Researcher: The target is an NADH-flavin reductase from Betaproteobacteria, possibly one domain of it: MVVGGAGSLEVAPGVQLVDTPEFPEQWKASALGAREALNLLRAETELNWTLLSPSAMLQPGQRTGQFRLGKDQLLVDAEGNSHISVEDYAVAMIDELEKGEHPRSRFTVGY

The starting nanobody, numbered sequentially along its chain, is: QVQLVESGGGPVEAGGSLRLSCAASGRTAFINRMAWFRQAPGKEREFLSVLVPLIDTTSIADSVKGRFTMSRDPAKITVYLQMNGLKPEDTAVYYCAADLNYGLGRSDDPAAYGDWGQGTQVTVSS

Folding the sequences together gives this model.
């Protein structure tokens, strides 16, 4: 189980978050590194890997147990917020360790 | 970057209506959401409404719910704010804003929006 970044999630067909015009410069190097890590994992043929990308905003909040899962597209709520608490991100990670529903793939979590 | 141009402001009598428009140009394909804010003299910018084009949703601030409605022209990148039952307290500069950073902030926080229009004045007389 690998902690991923949000930068490789798509915001439109073929357009990743890190490649958008106003992506914050201070986060760009780490987001590009996380994208490269995912690219390396996708070439892996032997390890049973899973990677969980957060929403664009990952911040301390509350453990609610109420969230959505997605694949390669950035999750946004009805107001266009892309967010998940650190606590619920951890819940989603533990849920996957117990269920094994995303073998050799990346998934994402958001409200 | 997008360019935003508001129009439709002006003087109006109390109880009247106005429809504001905001035309977007430039890199409009990257717009995650568009919002209306207003700023009365001596006050901070107040969130009014947000539209998320991809899922065609809108949200309206409680303070103007039932009087203001946000919409868009599906054929172009233009959003509207329909304002009914106007009161002197609605006198402000009204701003259109766009977020191209895909939710890197709360919808009601002006800091979430990287592109702003110059604003249009609405003056409601009693």
């Amino acid at each position: 189980m690998v902690v991923g970044g949000a930068g490789s999630l798509e915001v439109a067909p073929g357009v990743q978050l890190v490649d958008t015009p106003e992506f914050p410069e201070q986060w760009k190097a780490s987001a590009l590194g996380a994208r490269e890590a995912l690219n390396l994992l996708r070439a892996e043929t032997e390890l049973n890997w899973t990677l969980l990308s957060p929403s664009a905003m990952l911040q301390p909040g509350q453990r609610t147990g109420q969230f959505r899962l997605g694949k390669d597209q950035l999750l946004v709520d009805a107001e266009g917020n892309s967010h998940i608490s650190v606590e619920d991100y951890a819940v989603a990670m533990i849920d996957e360790l117990e269920k094994g529903e995303h073998p050799r793939s990346r998934f994402t979590v958001g409200y | 970057q997008v360019q935003l141009v508001e129009s439709g402001g002006g003087p109006v009598e109390a109880g009247g209506s106005l429809r504001l428009s905001c035309a977007a140009s430039g890199r409009t394909a990257f717009i995650n959401r568009m919002a209306w804010f207003r700023q009365a003299p001596g006050k901070e910018r107040e969130f009014l409404s947000v539209l998320v084009p991809l899922i065609d949703t809108t949200s309206i601030a409680d303070s103007v719910k039932g009087r203001f409605t946000m919409s868009r022209d599906p054929a172009k990148i233009t959003v509207y704010l329909q304002m009914n039952g106007l009161k002197p307290e609605d006198t402000a500069v009204y701003y259109c804003a766009a977020d191209l950073n895909y939710g890197l902030g709360r919808s009601d926080d002006p800091a979430a929006y990287g592109d702003w229009g110059q604003g249009t004045q609405v003056t409601v007389s009693s």

Modeller: All structures and binding outcomes here are computational predictions, and none has been measured.

Researcher: The first step is Ile55Val + Asn101Gln. The binder's Ile55, in CDR2, rests on the target's Ala78, and Asn101, in CDR3, on its Glu22. Does this tend to improve or spoil predicted binding?

Modeller: It seems to do neither. Val55 only grazes the target's Val76 and Asp77, while Gln101 still meets Glu22. Both swaps preserve their chemistry, which may explain the tolerance. The starting design remains the reference, our best so far.

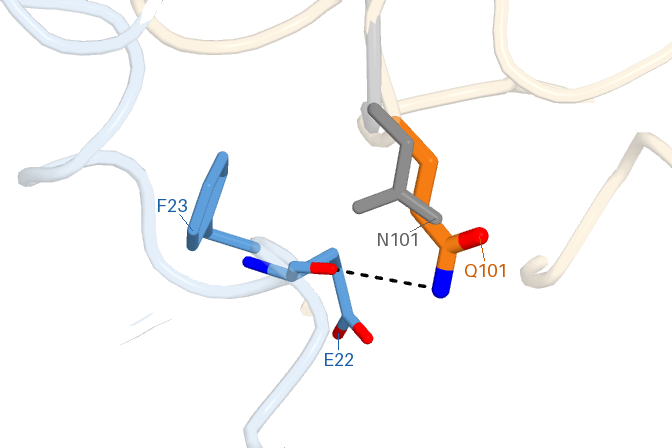
Asn101Gln beside the target's Glu22 and Phe23, with the old side chain gray, the new one orange and target residues blue. Throughout, dashed lines are the polar contacts of just the one model drawn; only those that persist from model to model count as bonds in the text.

Researcher: Phe30 in CDR1 lies against the target's Pro21. Ser107 in CDR3 hydrogen-bonds to its Glu79 and, through the backbone, Asn81. Weaker or stronger with Phe30Asn + Ser107Thr?

Modeller: Weaker, by prediction, so both are dropped. The binder has no reliable placement, leaving its new contacts unknown. Losing an aromatic ring against proline could hurt, but so could the branching of threonine.

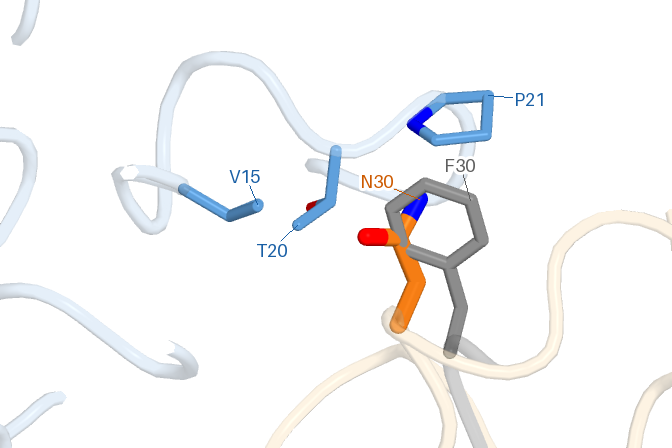
Phe30Asn with the target's Val15, Thr20 and Pro21.

Researcher: Which way does Arg27Met + Phe30Asp shift affinity? In CDR1, Arg27 just brushes the target's Pro21, which Phe30 leans on.

Modeller: Downward; predicted affinity drops, and the reference stays. Again the placement is uncertain. Both pairs put a small polar residue at 30, suggesting that the ring matters, though neither isolates that swap.

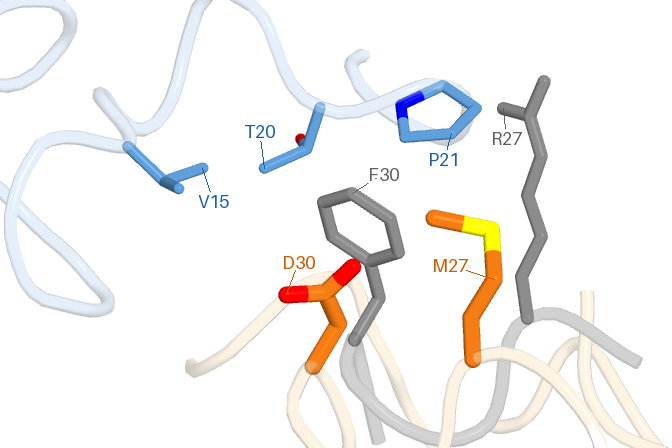
Arg27Met + Phe30Asp near the target's Val15, Thr20 and Pro21.

Researcher: Gly103 in CDR3 makes only glancing contact with the target's Met57, Gly80, Asn81 and Ser82. Estimate whether Gly103Phe improves, impairs or maintains binding.

Modeller: It is predicted to improve it greatly, and becomes the reference. Phe103 settles against the target's Leu74, Val76 and Ser82, and the binder's Val52 and Leu54 gain contacts too. Burying a ring on hydrophobic surface that glycine cannot cover probably outweighs the backbone hydrogen bonds lost by the binder's Asn32 and Arg33.

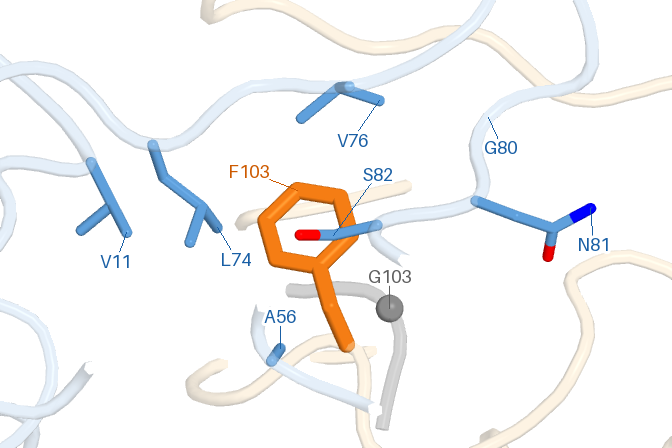
Gly103Phe among target residues including Leu74, Val76 and Ser82.

Researcher: Val52 in CDR2 now touches the target's Val76, while Ser107 bonds to the backbone of its Glu79 and to Asn81. Does Val52Ile + Ser107Lys tend to help or spoil binding?

Modeller: It tends to help in the prediction, so both swaps join the reference. The pose shifts: Ile52 lies against the target's Glu79 and Gly80, and Lys107 forms a salt bridge with Glu79. The binder's Asn32 and Arg33 also regain backbone bonds to that loop. Charge pairing and a fuller fit are plausible reasons, but this step cannot divide the credit.

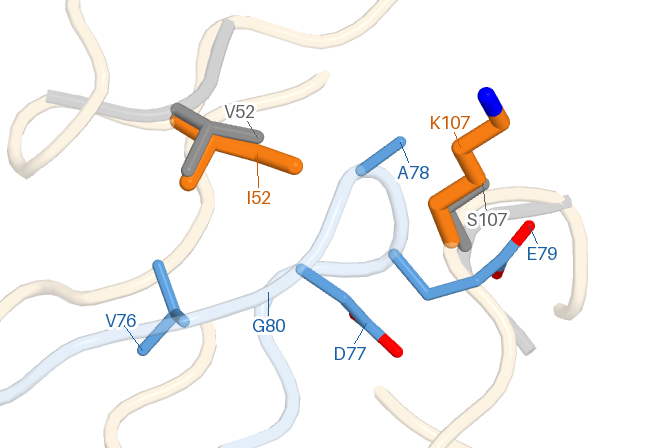
Val52Ile + Ser107Lys by the target's Val76 to Gly80, with the old binder laid onto the new pose.

Researcher: Leu54 in CDR2 contacts the target's Val11, Gln73, Leu74 and Val76, and its backbone bonds to Gln73. Is Leu54Thr weaker or stronger?

Modeller: It is modelled as weaker, and is set aside. Thr54 keeps only the Val76 contact. It is probably too short and polar to span this largely hydrophobic patch.

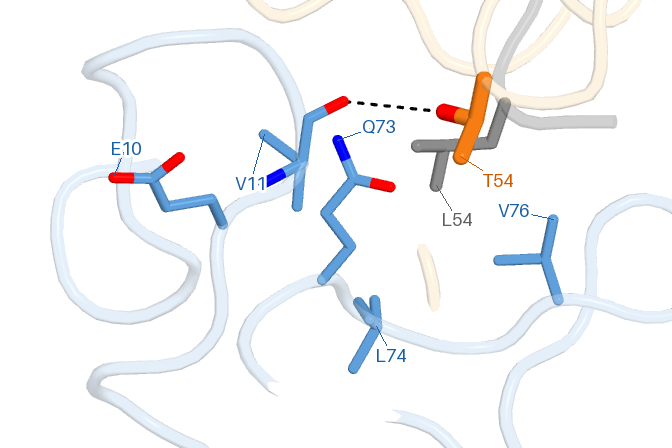
Leu54Thr with the target's Val11, Gln73, Leu74 and Val76.

Researcher: Arg33 in CDR1 hydrogen-bonds to the target's Glu79 backbone and to Asn81. Predict the direction of affinity with Arg33Tyr.

Modeller: Downward; affinity likely drops, so arginine stays. Tyr33 keeps the Glu79 bond and rests on Gly80, but misses Asn81. The binder's Asn32 and Tyr102 also lose hydrogen bonds, so the rigid ring may disturb its neighbours' fit.

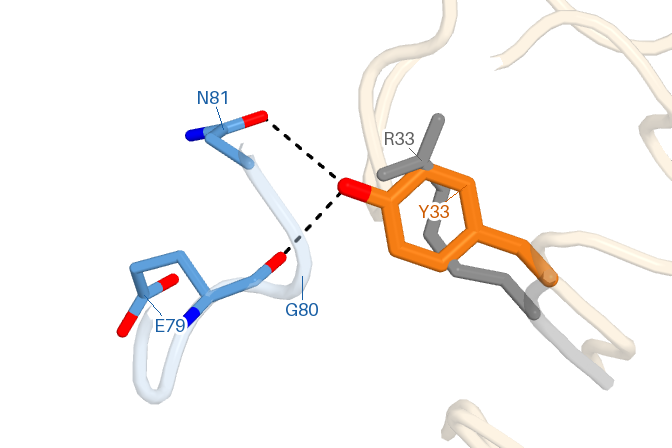
Arg33Tyr facing the target's Glu79, Gly80 and Asn81.

Researcher: Ile52 sits against the target's Glu79 and Gly80. Does Ile52Gly improve, impair or maintain binding?

Modeller: It is expected to impair it severely, and is discarded. No dependable binding arrangement emerges. Glycine presumably leaves a gap beside the target's loop and may loosen CDR2.

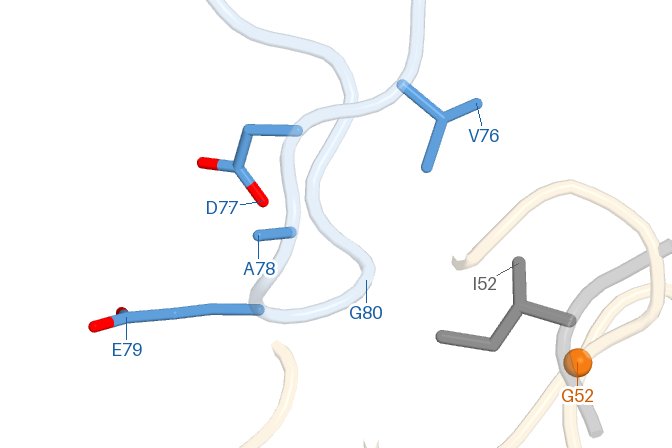
Ile52Gly beside the target's Val76 to Gly80.

Researcher: Lys107 meets the target's Glu79 through side-chain contact, a backbone hydrogen bond and the salt bridge. Does Lys107Ala tend to improve or spoil binding?

Modeller: It tends to spoil predicted binding, so lysine stays. The pose moves, with Ala107 touching the target's Gly80 and bonding through its backbone to Asn81. The salt bridge is gone, and this lone swap suggests that lysine makes a contribution of its own.

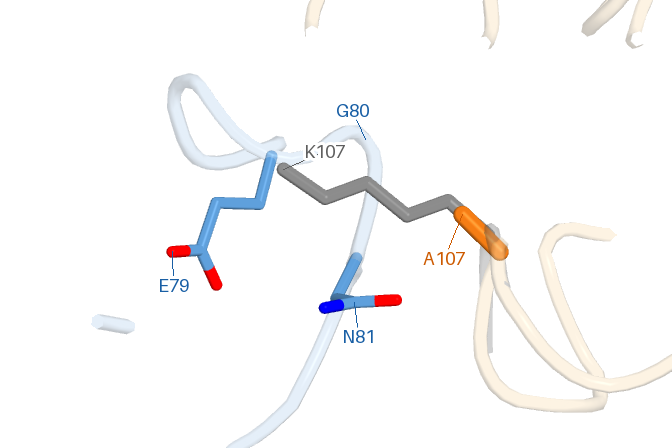
Lys107Ala near the target's Glu79, Gly80 and Asn81, with the old binder laid onto the new pose.

Researcher: Asn32 in CDR1 touches the target's Gly80 and hydrogen-bonds to its backbone. Weaker or stronger with Asn32Ile?

Modeller: Much weaker in the prediction, with no trustworthy placement, so the reference holds. Isoleucine's side chain cannot hydrogen-bond, and would likely leave that backbone group without a partner.

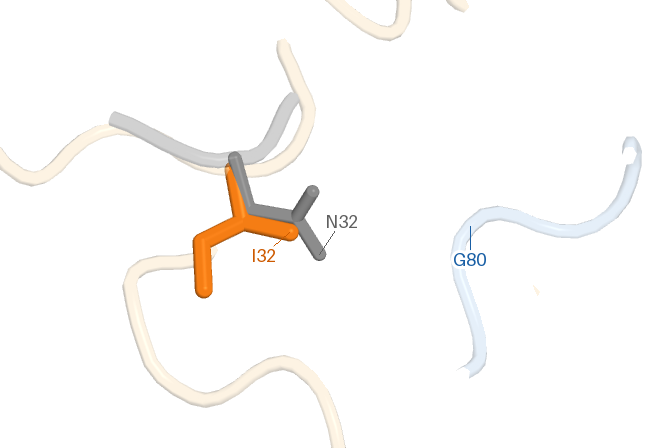
Asn32Ile next to the target's Gly80.

Researcher: Pro53 in CDR2 has no consistent contact with the target. Where does Pro53Arg move affinity?

Modeller: Upward; affinity likely rises, and this becomes the reference. Arg53 hydrogen-bonds to the backbone of the target's Val11, although the binder's Leu54 loses touch with Gln73. A long, flexible donor seems to reach a partner unavailable to proline.

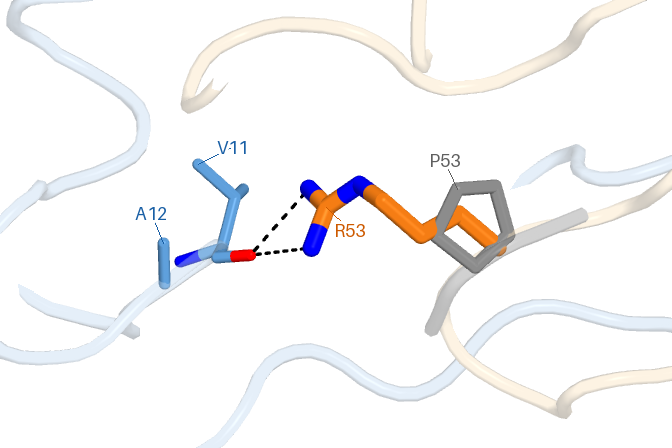
Pro53Arg with the target's Val11 and Ala12.

Researcher: Lys107 still pairs with the target's Glu79. Estimate whether Lys107Trp improves, impairs or maintains binding.

Modeller: It likely impairs it, and is not kept. Trp107 lies against Glu79 without the salt bridge or backbone bond. Together with the alanine result, this suggests that bulk cannot replace the positive charge.

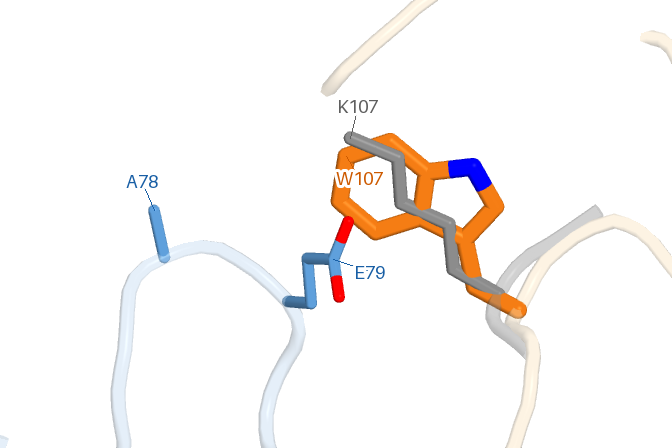
Lys107Trp beside the target's Ala78 and Glu79.

Researcher: In CDR3, the Gly105 backbone bonds to the target's Asn81, while Gly114 has no regular partner. Does Gly105Ser + Gly114Asp tend to help or spoil binding?

Modeller: It seems to do neither in the prediction, so the reference is unchanged. Ser105 keeps the bond, which needs no particular side chain. Asp114 comes near the target's like-charged Glu22, and the binder's Arg33 lets go of Asn81, but contacts gained by its Ile52 and Leu104 may compensate.

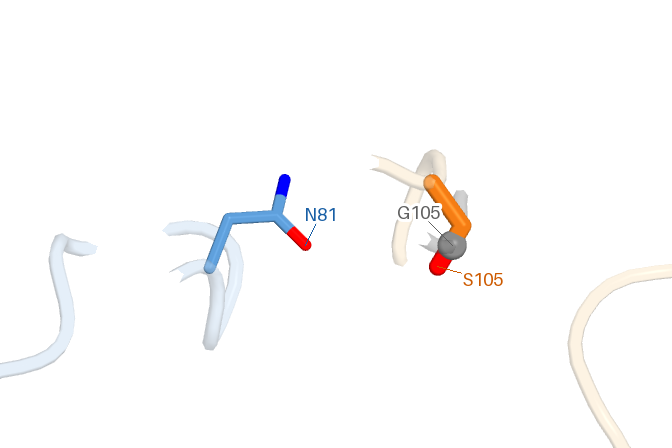
Gly105Ser at the target's Asn81.

Researcher: Tyr102 in CDR3 nestles against the target's Val11, Leu17 and Leu74, with a backbone-to-backbone bond to Ser82. Is Tyr102Arg weaker or stronger?

Modeller: It is computed to be far weaker, so tyrosine stays. Arg102 finds no lasting contact, and the binder's Arg53 loses its bond to Val11. A charged group probably suits this hydrophobic cluster much less than an aromatic ring does.

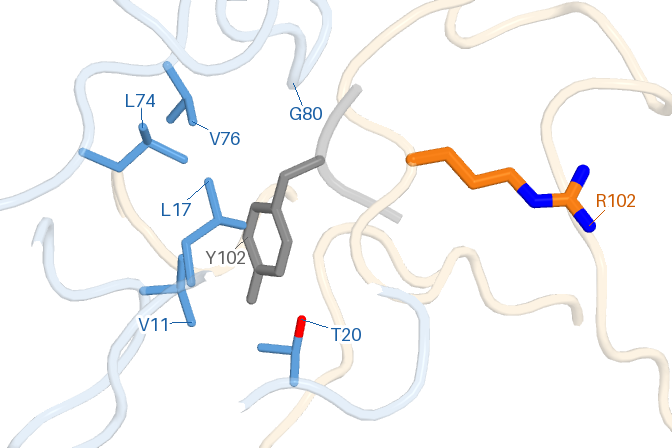
Tyr102Arg among target residues including Val11, Leu17 and Leu74.

Researcher: Back at Ile52, against the target's Glu79 and Gly80, which way does Ile52Met shift affinity?

Modeller: Downward, by prediction, and isoleucine is retained. Met52 touches the same residues, while the binder's Arg33 slips off Gly80. The contacts explain little here; a stiffer, branched side chain may simply fit better.

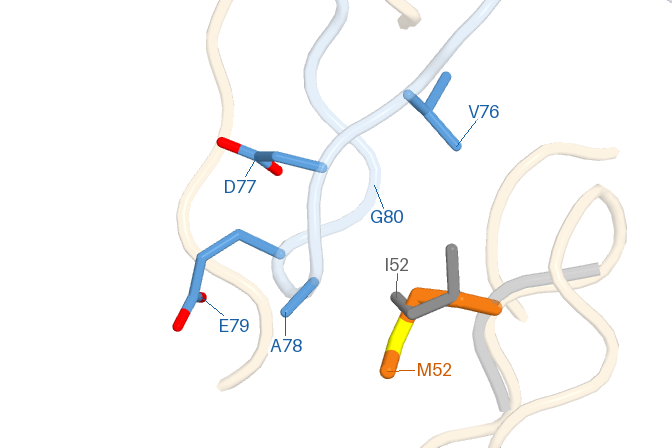
Ile52Met alongside the target's Val76 to Gly80.

Researcher: Leu104 in CDR3 now only skims the target's Asn81, and Gly114 has no stable contact. Does Leu104Gly + Gly114Asp improve, impair or maintain binding?

Modeller: It likely maintains it, and the reference stands. The Gly104 backbone bonds to Asn81, the binder's Arg33 loses its own bond there, and Asp114 again approaches the target's Glu22. Leucine appears dispensable in this pose, though opposing effects could cancel.

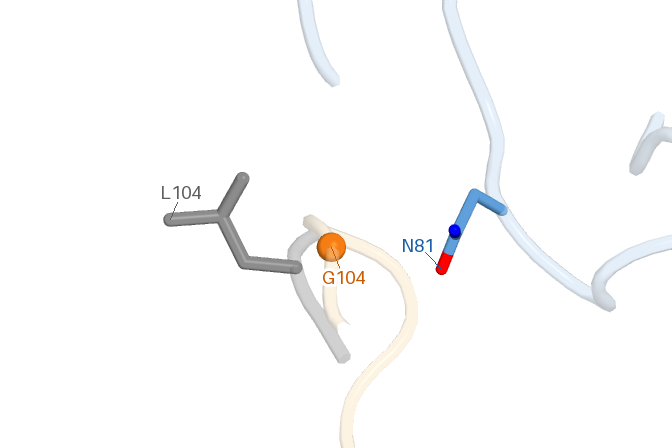
Leu104Gly near the target's Asn81.

Researcher: Arg53 bonds to the backbone of the target's Val11. Does Arg53Trp tend to improve or spoil binding?

Modeller: It spoils predicted binding badly, so arginine stays. Trp53 holds no steady contact, and the binder's Lys107 loses its salt bridge to Glu79. Since proline also trails arginine, this position seems to reward a flexible polar reach, and the bulky ring may unsettle the wider interface.

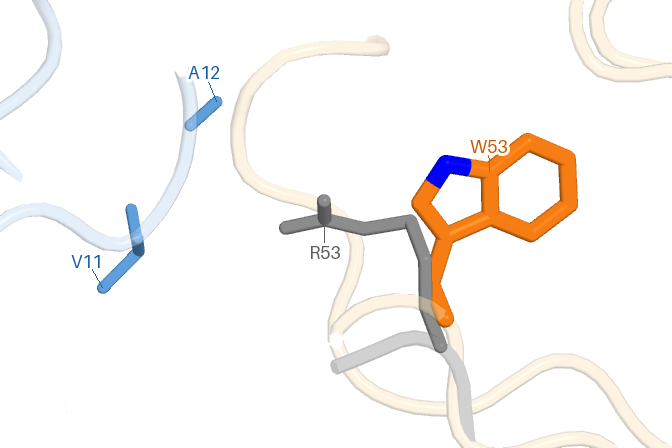
Arg53Trp by the target's Val11 and Ala12.

Researcher: Asn32 still bonds to the backbone of the target's Gly80. Weaker or stronger with Asn32Ser?

Modeller: Far weaker, as modelled, and it is not adopted. Ser32 hardly reaches Gly80, and the bond disappears. Isoleucine lacks the polar group and serine apparently lacks the length, so asparagine probably supplies both.

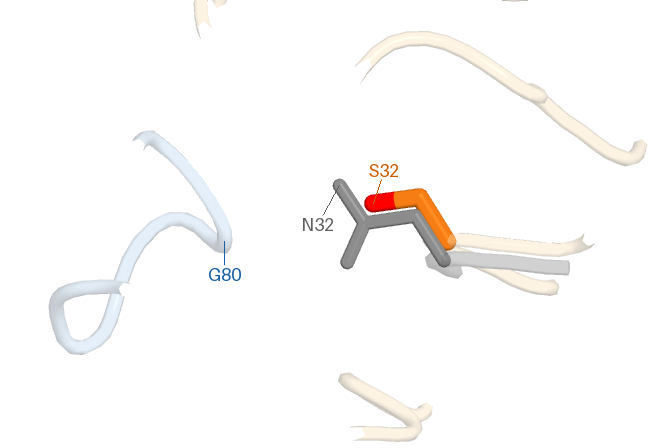
Asn32Ser opposite the target's Gly80.

Researcher: Which design comes out best overall?

Modeller: The one carrying Val52Ile + Pro53Arg + Gly103Phe + Ser107Lys, predicted to bind far better than the start, with a confidently modelled interface: QVQLVESGGGPVEAGGSLRLSCAASGRTAFINRMAWFRQAPGKEREFLSVLIRLIDTTSIADSVKGRFTMSRDPAKITVYLQMNGLKPEDTAVYYCAADLNYFLGRKDDPAAYGDWGQGTQVTVSS

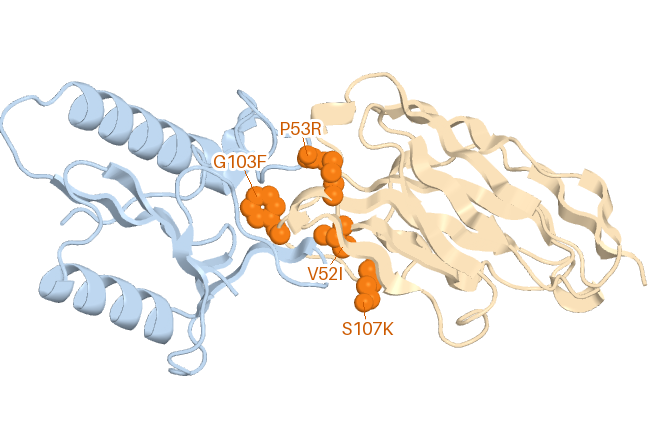
The final complex, with the target pale blue, the binder pale orange and side chains that differ from the start as orange spheres.

Researcher: What does this target want from a binder?

Modeller: The predictions favor hydrophobic cover from CDR3 and CDR2. The binder's Tyr102 lies on the target's Val11, Leu17 and Leu74, and Leu54 on Leu74 and Val76. Phe103, the largest gain, ends up against a different patch from the one it first meets: Leu17, Phe23, Pro24, Trp27, Ala56 and Met57. Phe30 covers the target's Val15, Thr20 and Pro21, though its value is inferred only from paired swaps.

They also favor a precise grip on the target's loop from Glu79 to Asn81. In the binder, that means asparagine at 32 and arginine at 33 for hydrogen bonds, branched isoleucine at 52 for fit, and lysine at 107 for the salt bridge. Arginine at 53 adds a bond to the target's Val11 backbone.

Binder positions 55, 101, 104, 105 and 114 appear tolerant of the paired swaps tried. The predictions argue against putting charge at 102, shrinking 32, 52 or 54, removing the polar group at 32 or the charge at 107, and placing aromatic rings at 33, 53 or 107.